Substitutions in a minibinder against a cyanobacterial DUF4351 protein

The target is a DUF4351 domain-containing protein from Cyanophyceae: MRRDPIFYQLFQQSPELLFIEARNLLARSRQELSSETSRAIMEMLTTIMVYKFTNLSRQEVEAMLGITLEQTRVYQEAKEEGREEEAKSLILRQLTRQVGELPESVRIQIHTLSLMQLESLGEALLDFSNLSDLEIWLAQQGQ

The starting design is a three-helix minibinder of 63 residues: SALKDIVMRLAKAIKAAGDKDLLKLLYKQTKKRYDKAVKNGSSDRIIKEWKAIAEAIQELINQ

A model of the two together, with the target as the first chain:
Amino acid sequence: MRRDPIFYQLFQQSPELLFIEARNLLARSRQELSSETSRAIMEMLTTIMVYKFTNLSRQEVEAMLGITLEQTRVYQEAKEEGREEEAKSLILRQLTRQVGELPESVRIQIHTLSLMQLESLGEALLDFSNLSDLEIWLAQQGQ
Amino acid sequence: SALKDIVMRLAKAIKAAGDKDLLKLLYKQTKKRYDKAVKNGSSDRIIKEWKAIAEAIQELINQ
Repeated sequence: MRRDPIFYQLFQQSPELLFIEARNLLARSRQELSSETSRAIMEMLTTIMVYKFTNLSRQEVEAMLGITLEQTRVYQEAKEEGREEEAKSLILRQLTRQVGELPESVRIQIHTLSLMQLESLGEALLDFSNLSDLEIWLAQQGQ
Repeated sequence: SALKDIVMRLAKAIKAAGDKDLLKLLYKQTKKRYDKAVKNGSSDRIIKEWKAIAEAIQELINQ
């Protein structure tokens, strides 16, 4: 009836169910949510687990969540995409203020712009008075 | 929605574990996501979804 103290210590943190559930939720989020929202879930789970398990390093928490070096690189790429989506949302709101409701075709064109083009649009939109001004600007980007 | 279901499963797991401070942290993280969505001009649907999630977690905290 002898138990190794090391094995007992591994089970002292009874909320191992939290890590199992967190891993399942992370996997599900990658399957069911947009990359931006899935990244939000990953960031929230990591923050929660780092807080809960004060005796674990961030790297140990990430390992227990199944986050690999490749997923870390994918995370950085998705973080950059999130900045682009935030910029697009701001630009669309400002454009609606300047020129009114945007047609679907125009909204689609804006979603295809690079971050650099979005930044240029953010400066140009200050001078727009109507939708035609925006459409002319967009046509110039396609040349 | 899938987003609400995912976050609420985590919230319920934390509540079942009896960790009130961790549940409050999850609430604060959800509120941060709501605030970020508003600041960045996300769609009304996304903003309302984060708000509904934060309210549901607050209800769990008060139980």

The site is mostly helical. Target Leu25, Leu33, Ile41, Met44, Leu45, Ile48 and Tyr51 form a largely hydrophobic surface, with charges at Glu21, Arg28, Glu43 and Lys52. The binder meets it mainly through its first two helices. All structures and effects on binding described here are computed, and none has been tested by experiment. Each variant is made from, and compared with, the current lead, initially the starting design.

What happens with R9M+D19F+L26V?

Result: The variant is predicted to be strongly deleterious, and no reliable binding arrangement emerges. In the lead, binder Arg9 and Asp19 form salt bridges with target Glu21 and Lys52, while binder Leu26 rests against target Ile48. Removing the charges or shortening the leucine could each be costly.

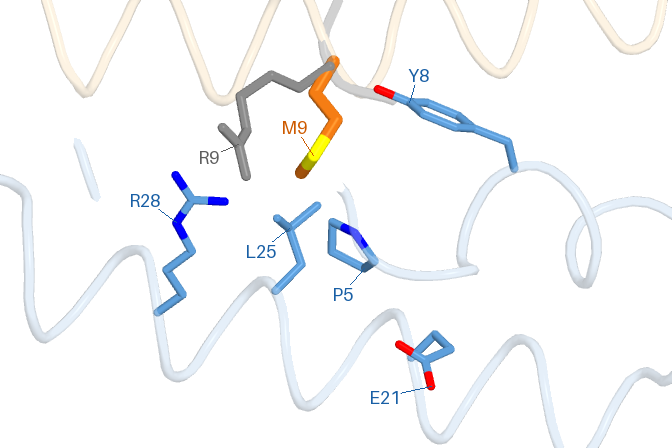
R9M near target Glu21, Leu25 and Arg28, with the old side chain gray, the new one orange and target residues blue. Here and below, any dashes link polar atoms that lie close in one sampled model; a bond that most other predictions lack is treated as absent in the text.

How does L10Y+L22E+L25G fare?

Result: It comes out far behind in the prediction and cannot be placed with confidence. The replaced leucines cover target Leu45, Ile48, Tyr51 and Lys52. A bulkier ring, an acid and a helix-weakening glycine probably make a poor combined match for this mostly nonpolar patch.

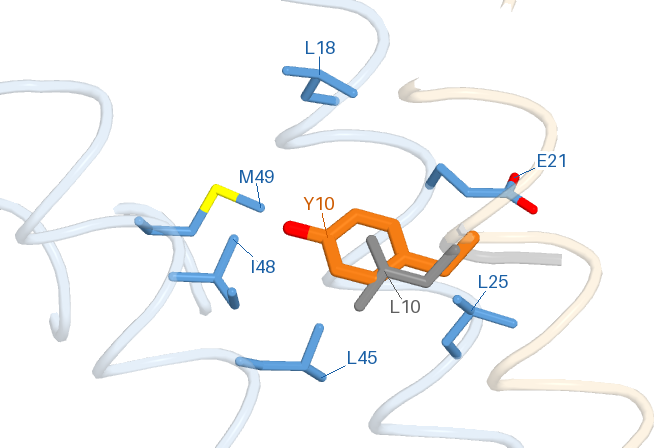
L10Y laid onto the earlier pose, near target Leu25, Leu45 and Ile48.

Does K39A make a difference?

Result: It is predicted to be neutral, so the lead stays. Neither lysine nor alanine at this position in the binder's second helix keeps contact with the target.

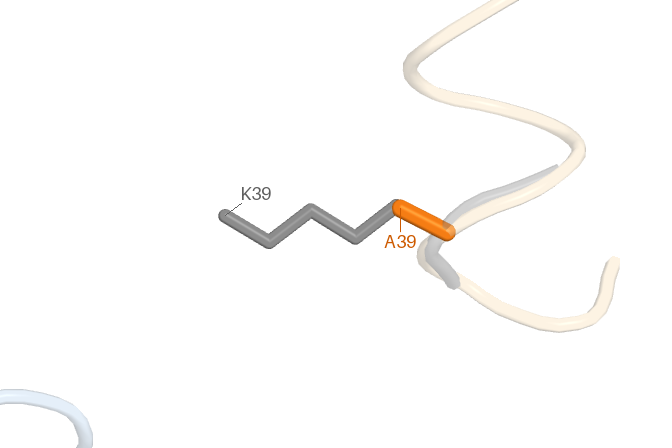
K39A, with no target residue close enough to draw.

What about G41Q?

Result: The variant performs on par with the lead in silico and is not kept. Binder Gly41 lies in a loop outside the interface, and glutamine finds no lasting partner either.

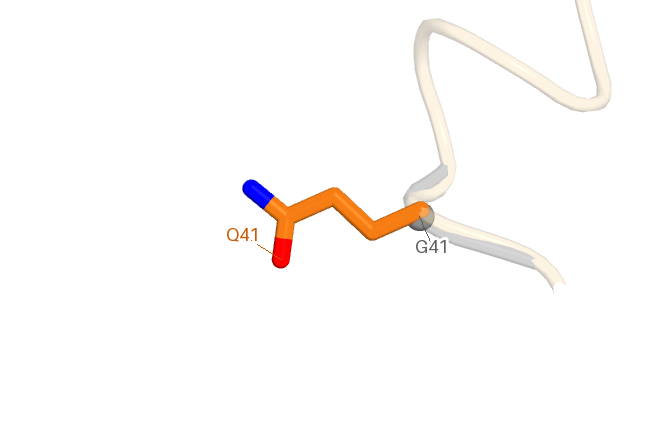
G41Q, with no target residue in range.

What does K36R do?

Result: The prediction is essentially unchanged, as is the lead. Unlike the lysine, binder Arg36 forms a salt bridge with target Glu43, and binder Arg33 also settles against that glutamate. The extra bridge may add little because Arg33 already pairs with this charge.

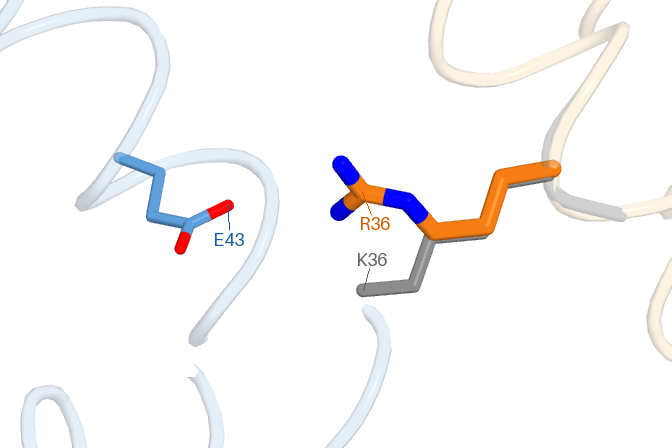
K36R beside target Glu43.

How does I6F+L10S+K39F compare?

Result: It is predicted to destabilize the complex severely, leaving no dependable pose. In the lead, binder Ile6 nestles among target Leu25, Arg28, Ser29, Leu33 and Ile41, and binder Leu10 meets target Leu45. Crowding the former site and putting a small polar residue in the latter are likelier causes than the change at noncontacting position 39.

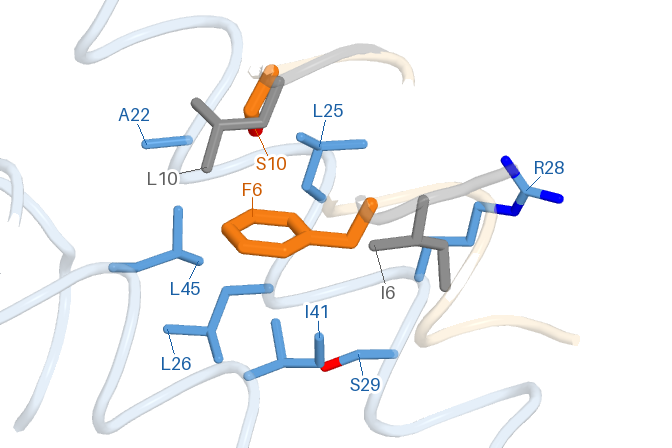
I6F and L10S laid onto the earlier pose, near target Leu25, Arg28, Ile41 and Leu45.

What is the effect of I14K?

Result: This substitution is predicted to be highly deleterious, with no convincing complex. Binder Ile14, in the first helix, only grazes target Leu18 and Ile48. Those neighbors are hydrophobic, however, so lysine would plausibly bury an unpaired charge or disturb the binder's own packing.

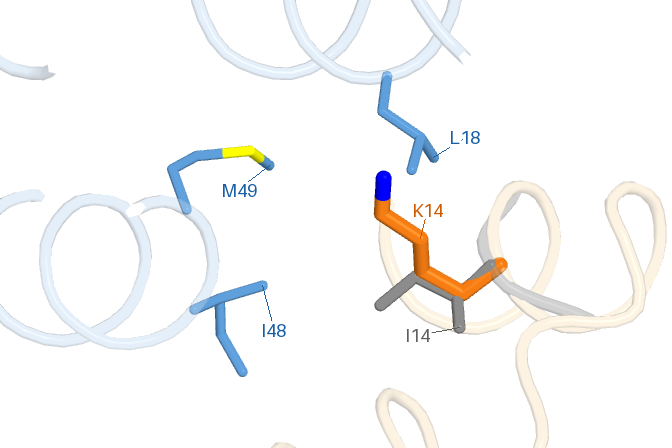
I14K laid onto the earlier pose, near target Leu18, Ile48 and Met49.

Where does G41F land?

Result: It comes out level in the prediction and is set aside. The ring in the binder's loop does not engage the target. Elsewhere, binder Ala17 comes to rest against target Gln12, without evident benefit.

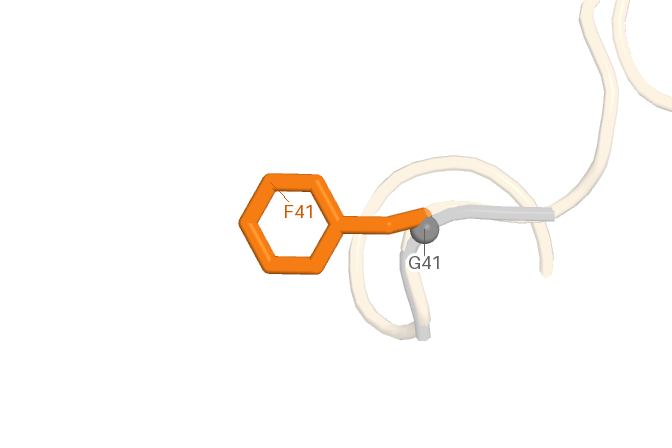
G41F, with no target residue near enough to show.

What follows from D5W+I6E+R33M?

Result: The variant underperforms in silico. Binder Asp5 and Arg33 give up their salt bridges to target Arg28 and Glu43. Binder Trp5 finds no steady partner, although Met33 lies against target Ala40 and Ile41. The binder shifts, and its Glu6 loses the isoleucine's contacts with target Ser29, Leu33 and Ile41 while approaching target Glu21. Lost packing and repulsion between the acids may both contribute.

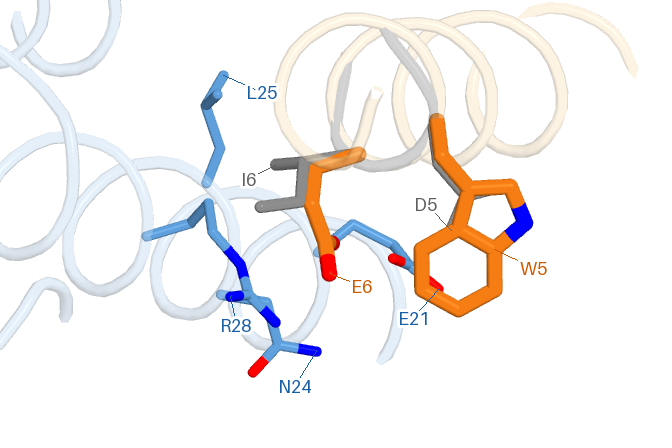
I6E and D5W near target Glu21, Leu25 and Arg28.

How does R9N+D19L+K39R perform?

Result: It falls far behind in the prediction. Binder Asn9 only brushes target Arg28, where the arginine reached target Glu21 and Leu25. Binder Leu19 touches target Lys52 but cannot pair with its charge, and binder Arg39 stays out of contact. The missing salt bridges are a plausible cause.

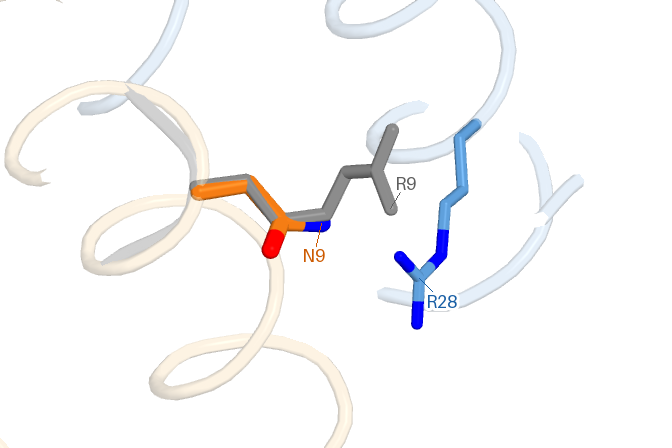
R9N beside target Arg28.

And D19H on its own?

Result: It is predicted to destabilize the complex greatly. The salt bridge from this binder loop to target Lys52 becomes a hydrogen bond, and binder Asp5 loses its packing against target Arg28. This suggests that the negative charge at position 19 matters, consistent with the variants carrying phenylalanine or leucine there.

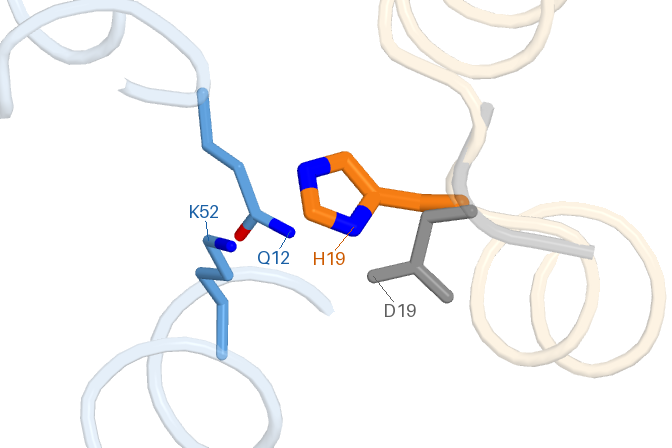
D19H with target Gln12 and Lys52.

What comes of K12Y?

Result: The substitution is predicted to be beneficial, and this variant becomes the current lead. Neither residue at this position in the binder's first helix makes sustained contact with the target. Binder Leu26 gains packing against target Met44, but the contacts offer no direct explanation for the tyrosine's effect.

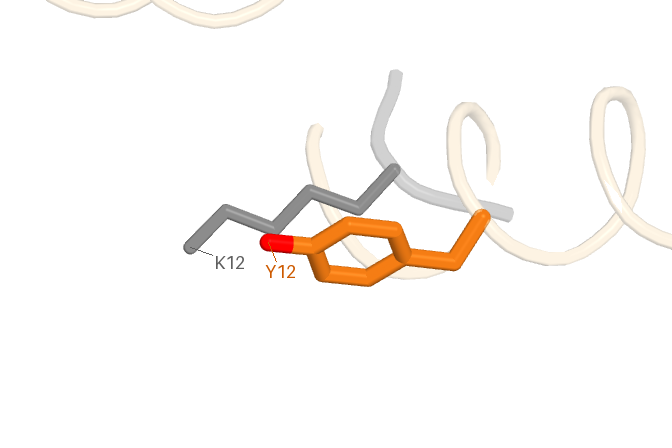
K12Y, with no target residue close enough to appear.

How does L26M compare?

Result: It comes out behind in the prediction. Binder Leu26, in the second helix, spans target Met44 and Ile48, whereas methionine keeps only Ile48. Binder Ile6 also loses touch with target Ile41. Leucine's branched shape seems to fit here better than a flexible chain of similar size.

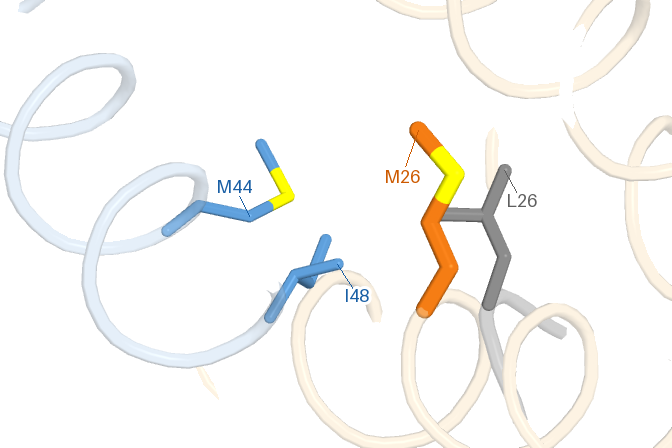
L26M with target Met44 and Ile48.

What happens with A13R+A17M+L25F?

Result: The variant outperforms the current lead in silico and replaces it, carrying K12Y along. The binder's alanines scarcely reached the target. Now binder Arg13 hydrogen-bonds to target Gln12, including its backbone, and lies along target Leu17, Leu18 and Glu21, while binder Met17 meets target Gln13 and Leu18. Binder Phe25 keeps the leucine's contacts with target Ile48 and Tyr51 and takes over target Thr47 from binder Gln29. Broader coverage probably explains the gain, though no single substitution can be credited.

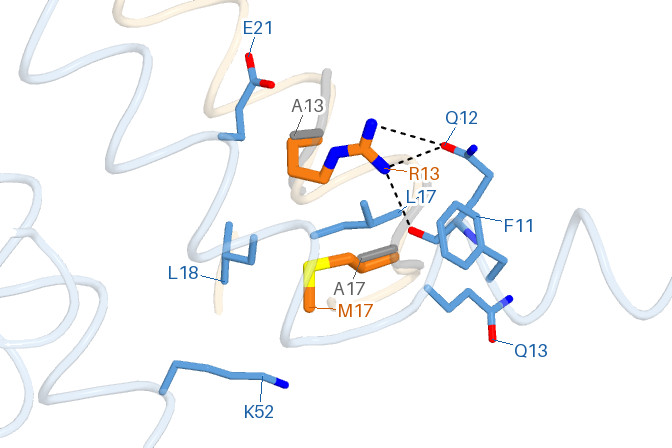
A13R and A17M near target Gln12, Gln13, Leu17, Leu18 and Glu21.

What does A2D+I6W+L22Y do?

Result: It underperforms by a wide margin in silico. Binder Asp2 gains packing with target Leu33, binder Trp6 adds target Glu32 to the isoleucine's partners, and binder Tyr22 adds a hydrogen bond to the backbone of target Ile48. Yet binder Asp5 loses its salt bridge to target Arg28, and binder Arg9 and Arg13 also lose contacts. The larger rings may disrupt the surrounding fit even as they touch more of the target.

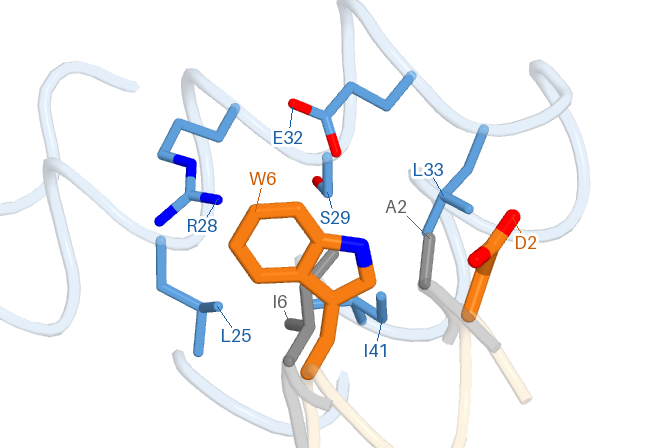
I6W and A2D near target Arg28, Glu32, Leu33 and Ile41.

How does L3Y+F25D+Q29Y fare?

Result: The combination is predicted to be severely deleterious, and its placement is uncertain. In the lead, binder Leu3 sits against target Leu33, Thr37 and Ile41, and binder Gln29 against target Met44. Tyrosines might crowd these spots, while aspartate at binder position 25 would bring a charge to target Ile48 and Tyr51. These effects cannot be separated.

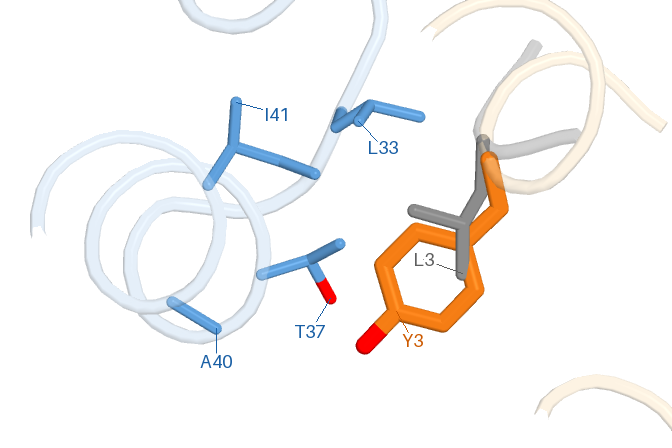
L3Y near target Leu33, Thr37, Ala40 and Ile41.

What about R13Y?

Result: It is predicted to be neutral, and arginine stays. Binder Tyr13 loses the hydrogen bonds to target Gln12 but keeps target Leu17, Leu18 and Glu21 and adds Phe11. Those hydrogen bonds therefore appear replaceable when another large side chain covers the patch.

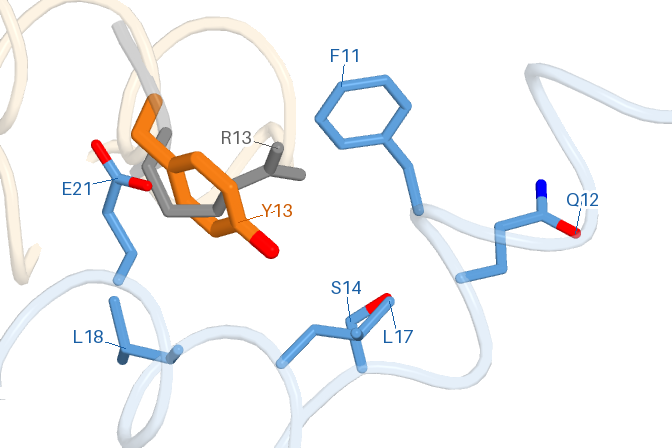
R13Y near target Phe11, Gln12, Leu17, Leu18 and Glu21.

What is the effect of I46S?

Result: The variant roughly ties with the lead in silico and is not adopted. Binder Ile46, in the third helix, only skims target Thr37, and losing so marginal a contact apparently costs little.

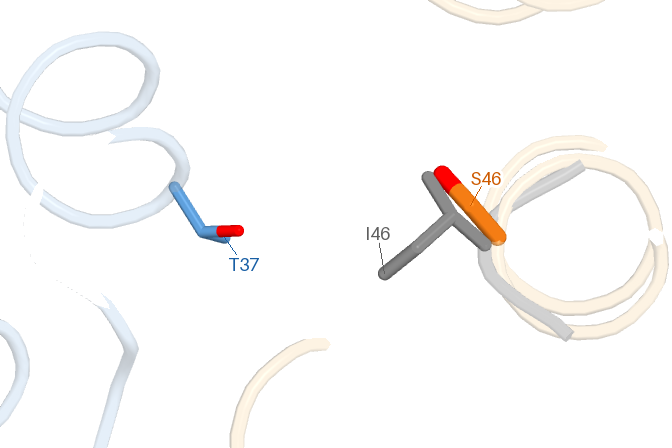
I46S beside target Thr37.

Where does V7P+R33M+I46Y land?

Result: It comes out about even in the prediction, leaving the lead in place. Binder Pro7 presses against target Ile41 and Met44, and binder Tyr46 against target Thr37, where the old residues hardly touched. Binder Met33 loses the salt bridge to target Glu43 and the packing with Met44, and contacts along the binder's first helix rearrange. Gains may offset losses, despite proline's tendency to strain helices.

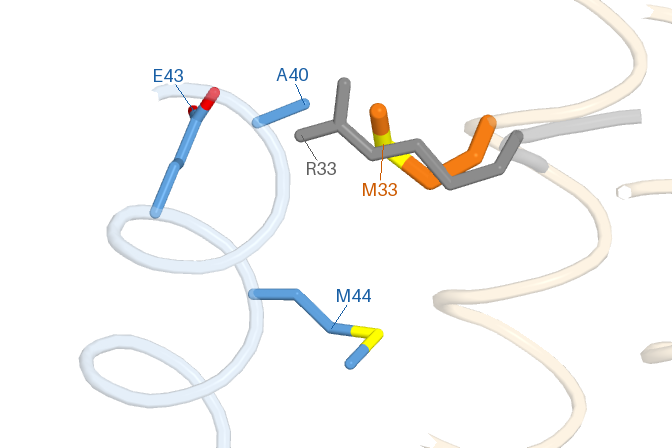
R33M near target Ala40, Glu43 and Met44.

The best design overall carries K12Y+A13R+A17M+L25F and comes out far ahead of the start in the prediction, with a confidently modeled interface: SALKDIVMRLAYRIKAMGDKDLLKFLYKQTKKRYDKAVKNGSSDRIIKEWKAIAEAIQELINQ

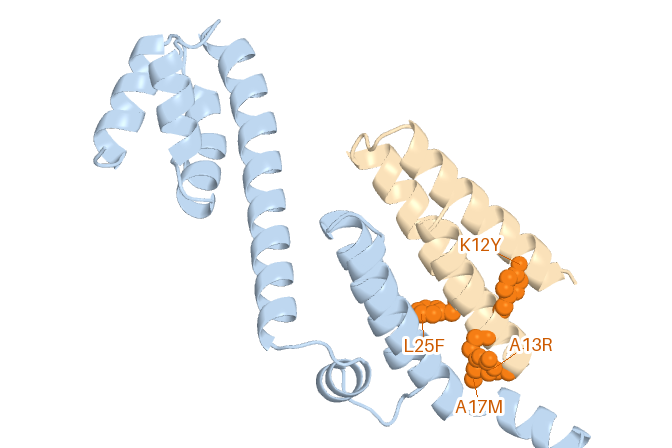
The final complex, with the target pale blue, the binder pale orange and side chains that differ from the start as orange spheres.

What does this target want from a binder? The predictions favor a closely fitted hydrophobic face. Binder Leu3, Ile6 and Leu10 cover target Leu25, Leu33, Ile41 and Leu45, while binder Leu22, Phe25, Leu26 and Trp50 cover target Met44, Ile48 and Tyr51. Larger side chains at binder positions 13 (arginine or tyrosine) and 17 (methionine) extend this face toward target Leu18 and are favored as a group with Phe25. Binder Tyr12 helps for reasons that remain unclear.

Among the charges, the predictions most clearly favor binder Asp19 opposite target Lys52. Binder Asp5 opposite target Arg28 also looks worth keeping, while pairing with target Glu43 seems less important. They disfavor lysine at binder position 14, methionine at 26 and loss of the acid at 19. On the weaker evidence of combined substitutions, they also argue against aromatic rings at binder positions 3, 6, 10 and 22, acids at 6, 22 and 25, and very small residues at 10 and 25.